# Editing a minibinder against a Thermus heavy-metal-associated domain

Our target was a heavy-metal-associated domain-containing protein from Thermus, possibly a single domain of it: MNRVMIGIRGEPTPEGMARILSALRRLEGVQSAQTTGPAQLLVEYDPQALTVMDLIRTIREEGFLAGML

The site comprised a helix, the neighbouring strands and their loops. Facing it was this 94-residue minibinder: SSKFKIKKLDEEGAKDFPELADLLSQLEEAREDGDDDKYDDVEDALFDWLSKEERSGAVEIDWFFDDDDENAAIFTLKKKSDPSKSLTVTIEAD

Co-folded model of the target and the binder:
Amino acid sequence: MNRVMIGIRGEPTPEGMARILSALRRLEGVQSAQTTGPAQLLVEYDPQALTVMDLIRTIREEGFLAGML
Amino acid sequence: SSKFKIKKLDEEGAKDFPELADLLSQLEEAREDGDDDKYDDVEDALFDWLSKEERSGAVEIDWFFDDDDENAAIFTLKKKSDPSKSLTVTIEAD
């Protein structure tokens, strides 16, 4: 089980963050996703099931640029 | 949603990652042509390739923000079999 801190650019609204969290939590292999700030989140995931690139792609699909912190 | 613009590409590293270099070229071409459907298809293919290579263990990928441009990311690829073969790409999503 791996953990990654991810930042979100563009000052997402609480609704935008909720969409991101919902999309991440639907991914197979994501154990948890939680906000740690207004544009920051922590994801616990199984590296055998998915990669950080899958997380970044998912956030991009919601309309945001993400990056590892 | 904004489109990625390629700000910097390490030309020597690109020779070690020809599939990625080709996808990045197609992405830039689609962006410059204003062809939104082709852009979306190529961006999908780009993320498919990145995910596949990282998941297979062939490539290690880092994806961080650019310290000097809040709308840019820097991603670095290294071949796990030979980490001296690396490529750094800076993209901007404006």

Every structure and binding outcome here came from computation, not measurement.

At the start, the binder's third helix lay against target Met53, Asp54, Arg57 and Arg60, while its second strand met target Ala66 through Met68. Each round edited the best design so far, which we'll call the reference.

## Round 1: Asp48Gln, Phe64Trp and Phe65Tyr

The bottom line on Asp48Gln, Phe64Trp and Phe65Tyr was far poorer predicted binding. Binder Asp48 had formed a salt bridge with target Arg57, and both phenylalanines had rested on the target's strands. The variant could not be placed reliably, so we couldn't single out a culprit.

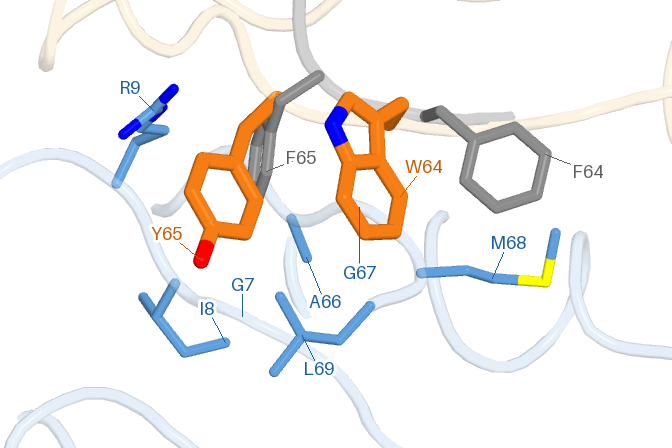
Phe65Tyr and Phe64Trp near target Arg9 and Met68, with old side chains gray, new ones orange and target residues blue. Here and below, any dashes link polar atoms that lie close in one sampled model; the discussion ignores those that don't recur across predictions.

## Round 2: Phe65Tyr

When Phe65Tyr was applied alone, predicted binding went down. The tyrosine gained hydrogen bonds to target Arg9 and, backbone to backbone, Met68, but lost the phenylalanine's contacts with target Leu65, Ala66 and Gly67. Accommodating the hydroxyl may have drawn the ring off that surface.

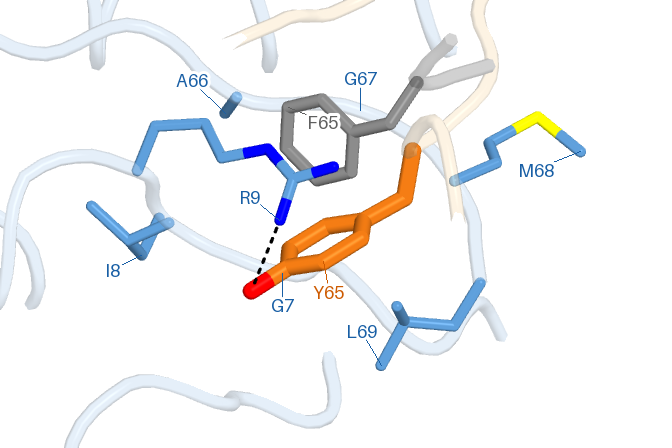
Phe65Tyr beside target Gly7, Arg9 and Gly67.

## Round 3: Glu54Arg, Arg55Lys and Phe65Glu

The combination of Glu54Arg, Arg55Lys and Phe65Glu badly hurt predicted binding. Binder Glu54 and Arg55 had both touched target Thr51, and no dependable complex emerged after the edits. Putting a charge in place of the Phe65 ring was a plausible cause, though not isolated here.

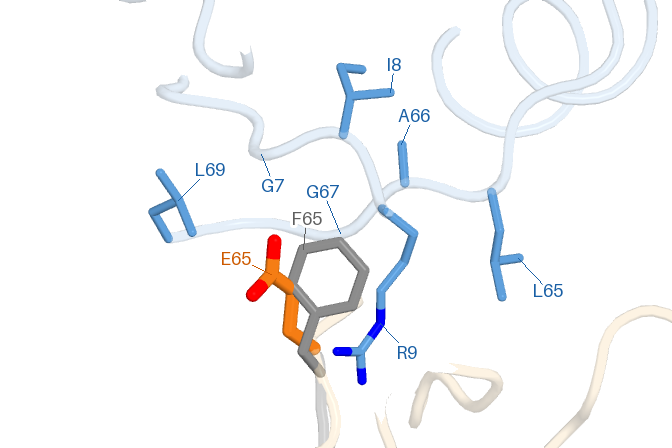
Phe65Glu beside target Gly7, Arg9 and Leu65.

## Round 4: Asn71Trp

It seemed that Asn71Trp left predicted affinity lower. This binder loop residue had only grazed target Leu65, whereas tryptophan leaned against target Arg9 and Gly10. The added contact did not explain the decline.

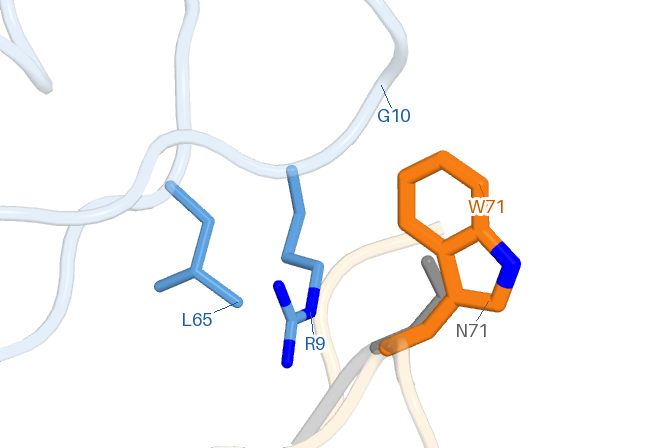
Asn71Trp near target Arg9, Gly10 and Leu65.

## Round 5: Ser51Glu, Glu54Arg and Arg55Lys

The verdict on Ser51Glu, Glu54Arg and Arg55Lys was much poorer modelled binding. Binder Ser51 had hydrogen-bonded to target Asp54, and the other two residues had met target Thr51. Glutamate might have repelled that aspartate, but with three edits and no trustworthy placement, this remained a guess.

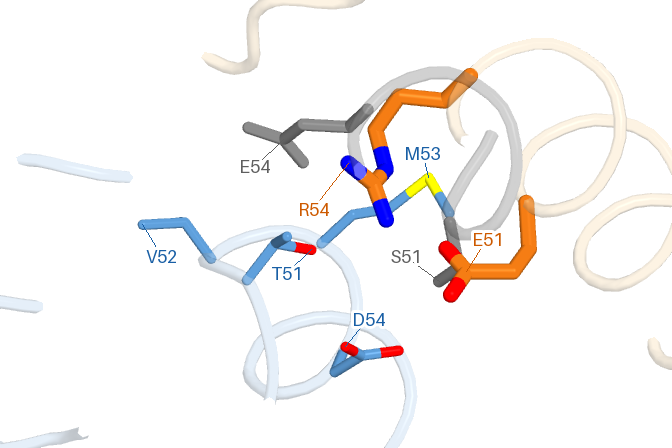
Ser51Glu and Glu54Arg facing target Thr51 through Asp54.

## Round 6: Phe64Val

With Phe64Val applied, predicted binding went up. The phenylalanine had lain against target Met68, which valine hardly reached. Elsewhere, binder Phe47 gained contact with target Ile56, and binder Glu54 lost its hydrogen bond to target Thr51.

Why might less contact help? Valine suits strands, and its smaller size may have let the neighbouring interface settle. This design became the reference.

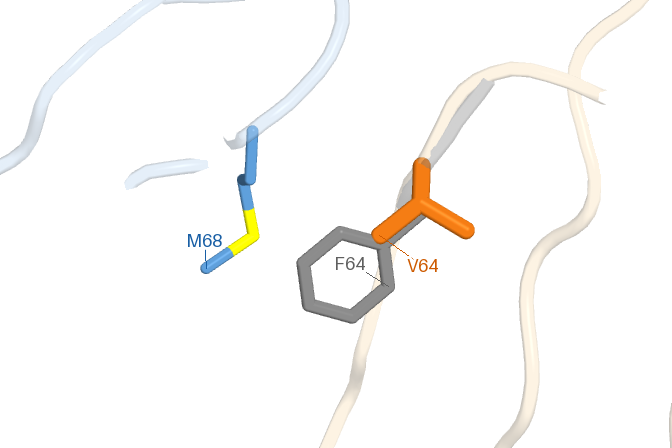
Phe64Val next to target Met68.

## Round 7: Phe4Leu

The Phe4Leu edit hurt computed binding. From the binder's first strand, phenylalanine had spanned target Arg60 and Leu65; leucine reached only Arg60. New contacts elsewhere, including binder Ala73 against target Leu65, did not compensate. Perhaps a broad, flat ring covered this patch better than a branched side chain.

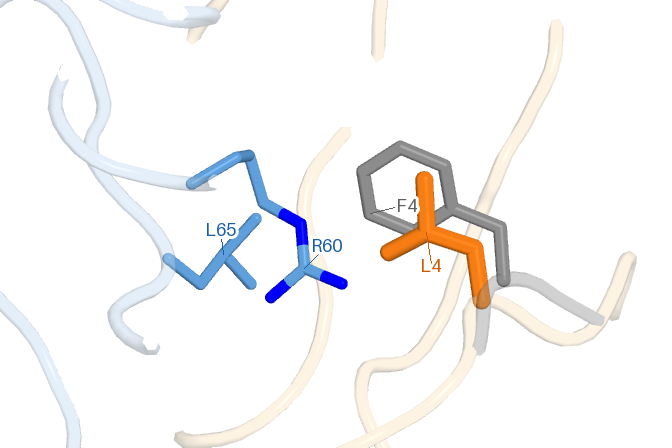
Phe4Leu beside target Arg60 and Leu65.

## Round 8: Ser51Asp

Ser51Asp appeared to leave predicted affinity far lower. In the reference, this helix serine had hydrogen-bonded to target Thr51 and Asp54. Aspartate lost both bonds and put a negative charge beside that same Asp54. Repulsion was the likely cost, even though binder Arg55 gained a salt bridge to the target aspartate.

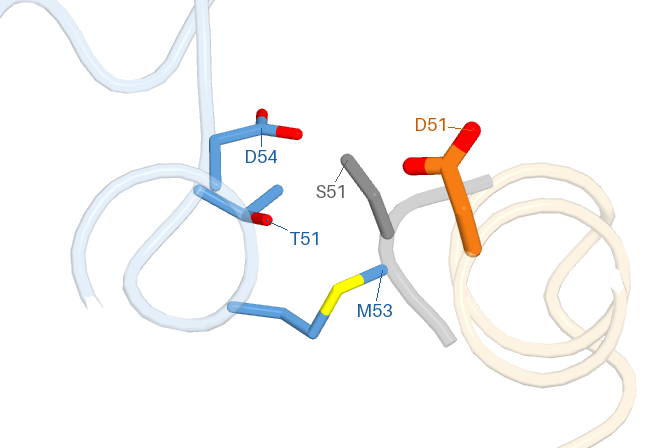
Ser51Asp facing target Thr51, Met53 and Asp54.

## Round 9: Ser2Glu, Phe4Tyr and Phe65Asp

The bottom line on Ser2Glu, Phe4Tyr and Phe65Asp was much weaker predicted binding. Binder Glu2 kept only the backbone hydrogen bond to target Arg60, while binder Tyr4 added bonds to the target backbone at Gly63 and Leu65. Binder Asp65 formed a salt bridge with target Arg9 but lost target Ile8, Leu65 and Ala66. New polar contacts apparently could not replace aromatic packing, although any of the edits could have contributed.

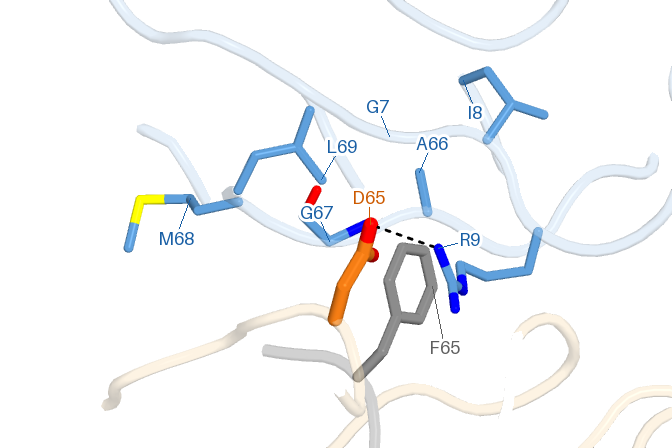
Phe65Asp near target Arg9, Gly67 and Met68.

## Round 10: Arg55Trp

Once Arg55Trp was applied, modelled binding fell sharply. Tryptophan still touched target Thr51 but lost arginine's hydrogen bond to the backbone of target Ala49. Binder Phe47 also parted from target Ile56. This target loop seemed to prefer a flexible hydrogen-bond donor to a bulky ring.

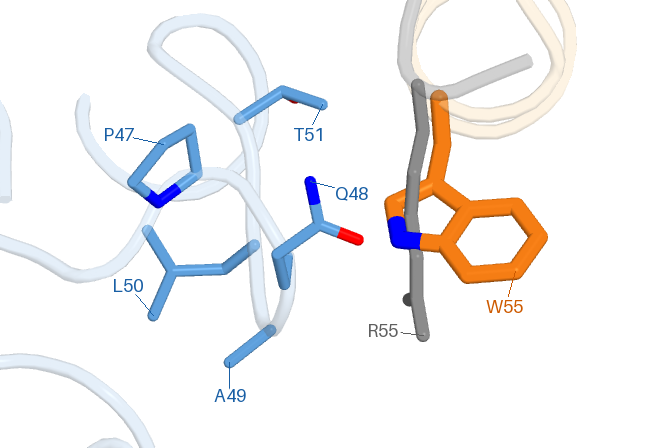
Arg55Trp beside target Pro47 through Thr51.

## Round 11: Glu54Tyr

The Glu54Tyr edit, in the binder's third helix, hurt predicted binding. Tyrosine kept the contact with target Thr51 and added target Val52, so the contacts offered no clear reason.

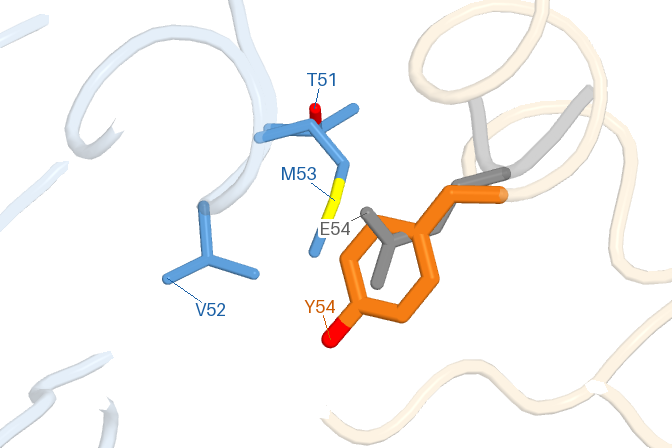
Glu54Tyr near target Thr51, Val52 and Met53.

## Round 12: Glu43Asp

It seemed that Glu43Asp left computed affinity much lower. Both side chains formed a salt bridge with target Arg60, but only the longer glutamate also nestled against it. Shortening the reach may have tugged on the binder's helix, since its Phe47 lost target Ile56 and its Arg55 lost the bond to target Ala49.

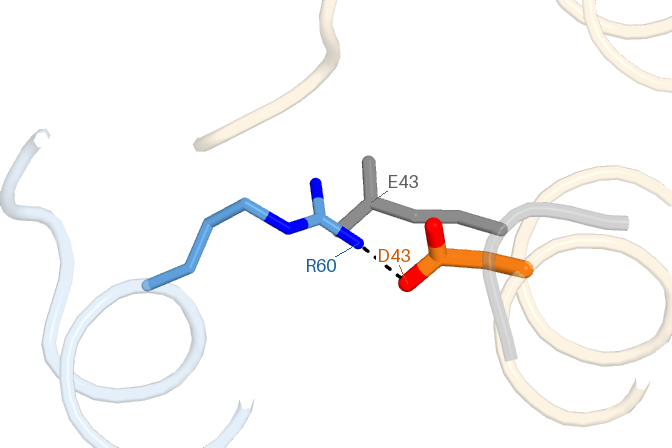
Glu43Asp opposite target Arg60.

## Round 13: Phe4Glu, Phe47Tyr and Ser51Gly

The upshot of Phe4Glu, Phe47Tyr and Ser51Gly was far poorer predicted binding. Binder Phe4 had covered target Arg60 and Leu65, and binder Phe47 had sat among target Met53, Ile56, Arg57 and Arg60. Both positions became more polar, while glycine removed serine's hydroxyl and may have loosened the helix. No reliable arrangement emerged to separate these effects.

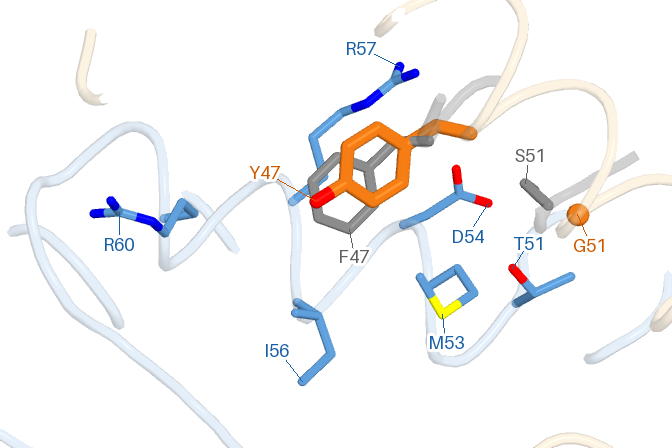
Phe47Tyr and Ser51Gly facing target Met53, Asp54, Ile56 and Arg57.

## Round 14: Phe65Lys

When Phe65Lys was applied, predicted binding dropped steeply. The ring had covered target Gly7 through Arg9, Leu65 through Gly67, and Leu69. Lysine merely brushed target Arg9 and Met68, and the binder shifted. The target's glycines probably offered a flat bed for a ring, and its Arg9 may have repelled the new charge.

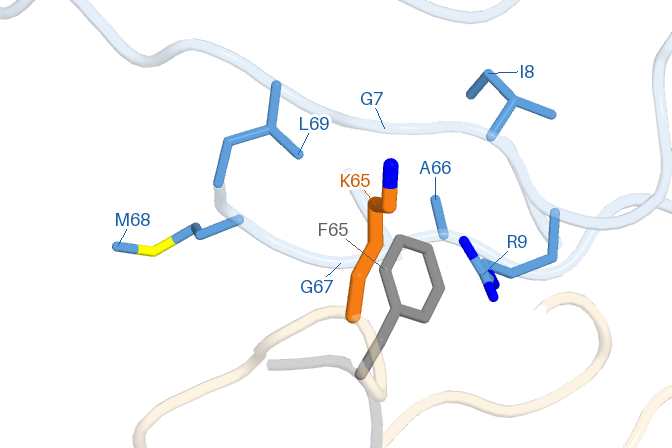
Phe65Lys near target Gly7, Arg9 and Met68.

## Round 15: Ser2Asn, Arg55Gln and Asp62Thr

Together, Ser2Asn, Arg55Gln and Asp62Thr helped predicted binding. Binder Asn2 kept the backbone bond to target Arg60 and traded serine's other bond there for one to the backbone of target Gly63. Binder Gln55 stayed against target Thr51, bonding to the target backbone at Gln48 instead of Ala49. Binder Thr62, like the aspartate before it, scarcely met target Met68, though threonine generally suits strands better. No single edit could take the credit, and all three entered the reference.

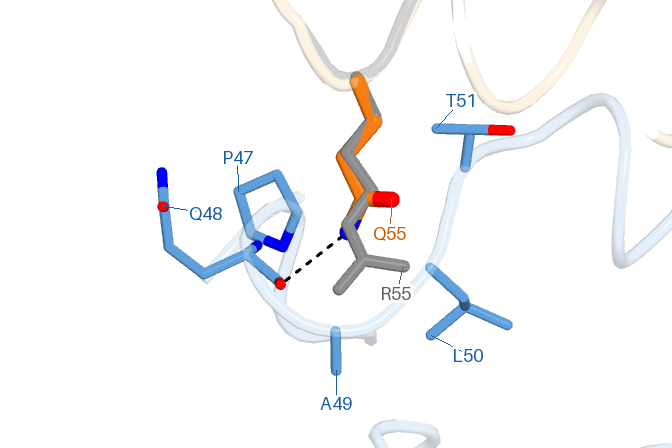
Arg55Gln beside target Gln48, Ala49 and Thr51.

## Round 16: Ser51Ala

Ser51Ala seemed to leave predicted affinity about where it was. Alanine gave up the hydrogen bonds to target Thr51 and Asp54 and made only glancing contact. That suggested being small and uncharged mattered more here than bonding. The reference kept its serine.

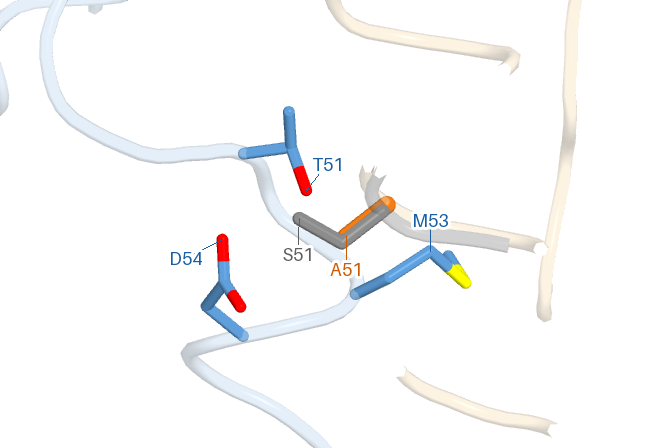
Ser51Ala facing target Thr51, Met53 and Asp54.

## The resulting design and the target's preferences

The best design came from round 15 and carried Ser2Asn, Arg55Gln, Asp62Thr and Phe64Val. Its interface was confidently modelled, and it was predicted to bind far better than the start: SNKFKIKKLDEEGAKDFPELADLLSQLEEAREDGDDDKYDDVEDALFDWLSKEEQSGAVEITWVFDDDDENAAIFTLKKKSDPSKSLTVTIEAD

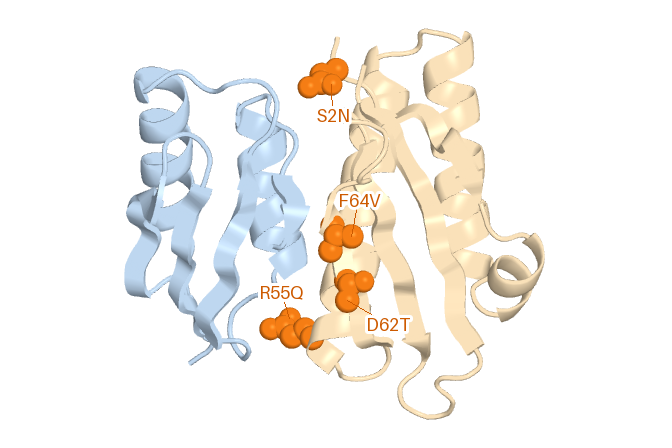
The whole final complex, with the target pale blue, the binder pale orange and side chains that differ from the start as orange spheres.

So what did this target want? The predictions favored a hydrophobic core, with binder Phe65 across the target's strands, Phe47 against its helix, and Phe4 on its Arg60. Binder Leu50, Ile61 and Trp63, never edited, surrounded target Met53, with Trp63 also bonding to the target's strand backbone.

Around that core, they favored acidic residues facing the target's helix arginines: binder Glu43, with its full reach, at Arg60, and binder Asp48, never tested alone, at Arg57. On the binder, they also favored a small neutral residue at 51, valine over phenylalanine at 64, and, as a set, backbone-bonding amides at 2 and 55 with threonine at 62.

They disfavored a charge or hydroxyl at binder position 65, an acid at 51, leucine at 4, and large aromatics at 54, 55 or 71, even where these added contacts.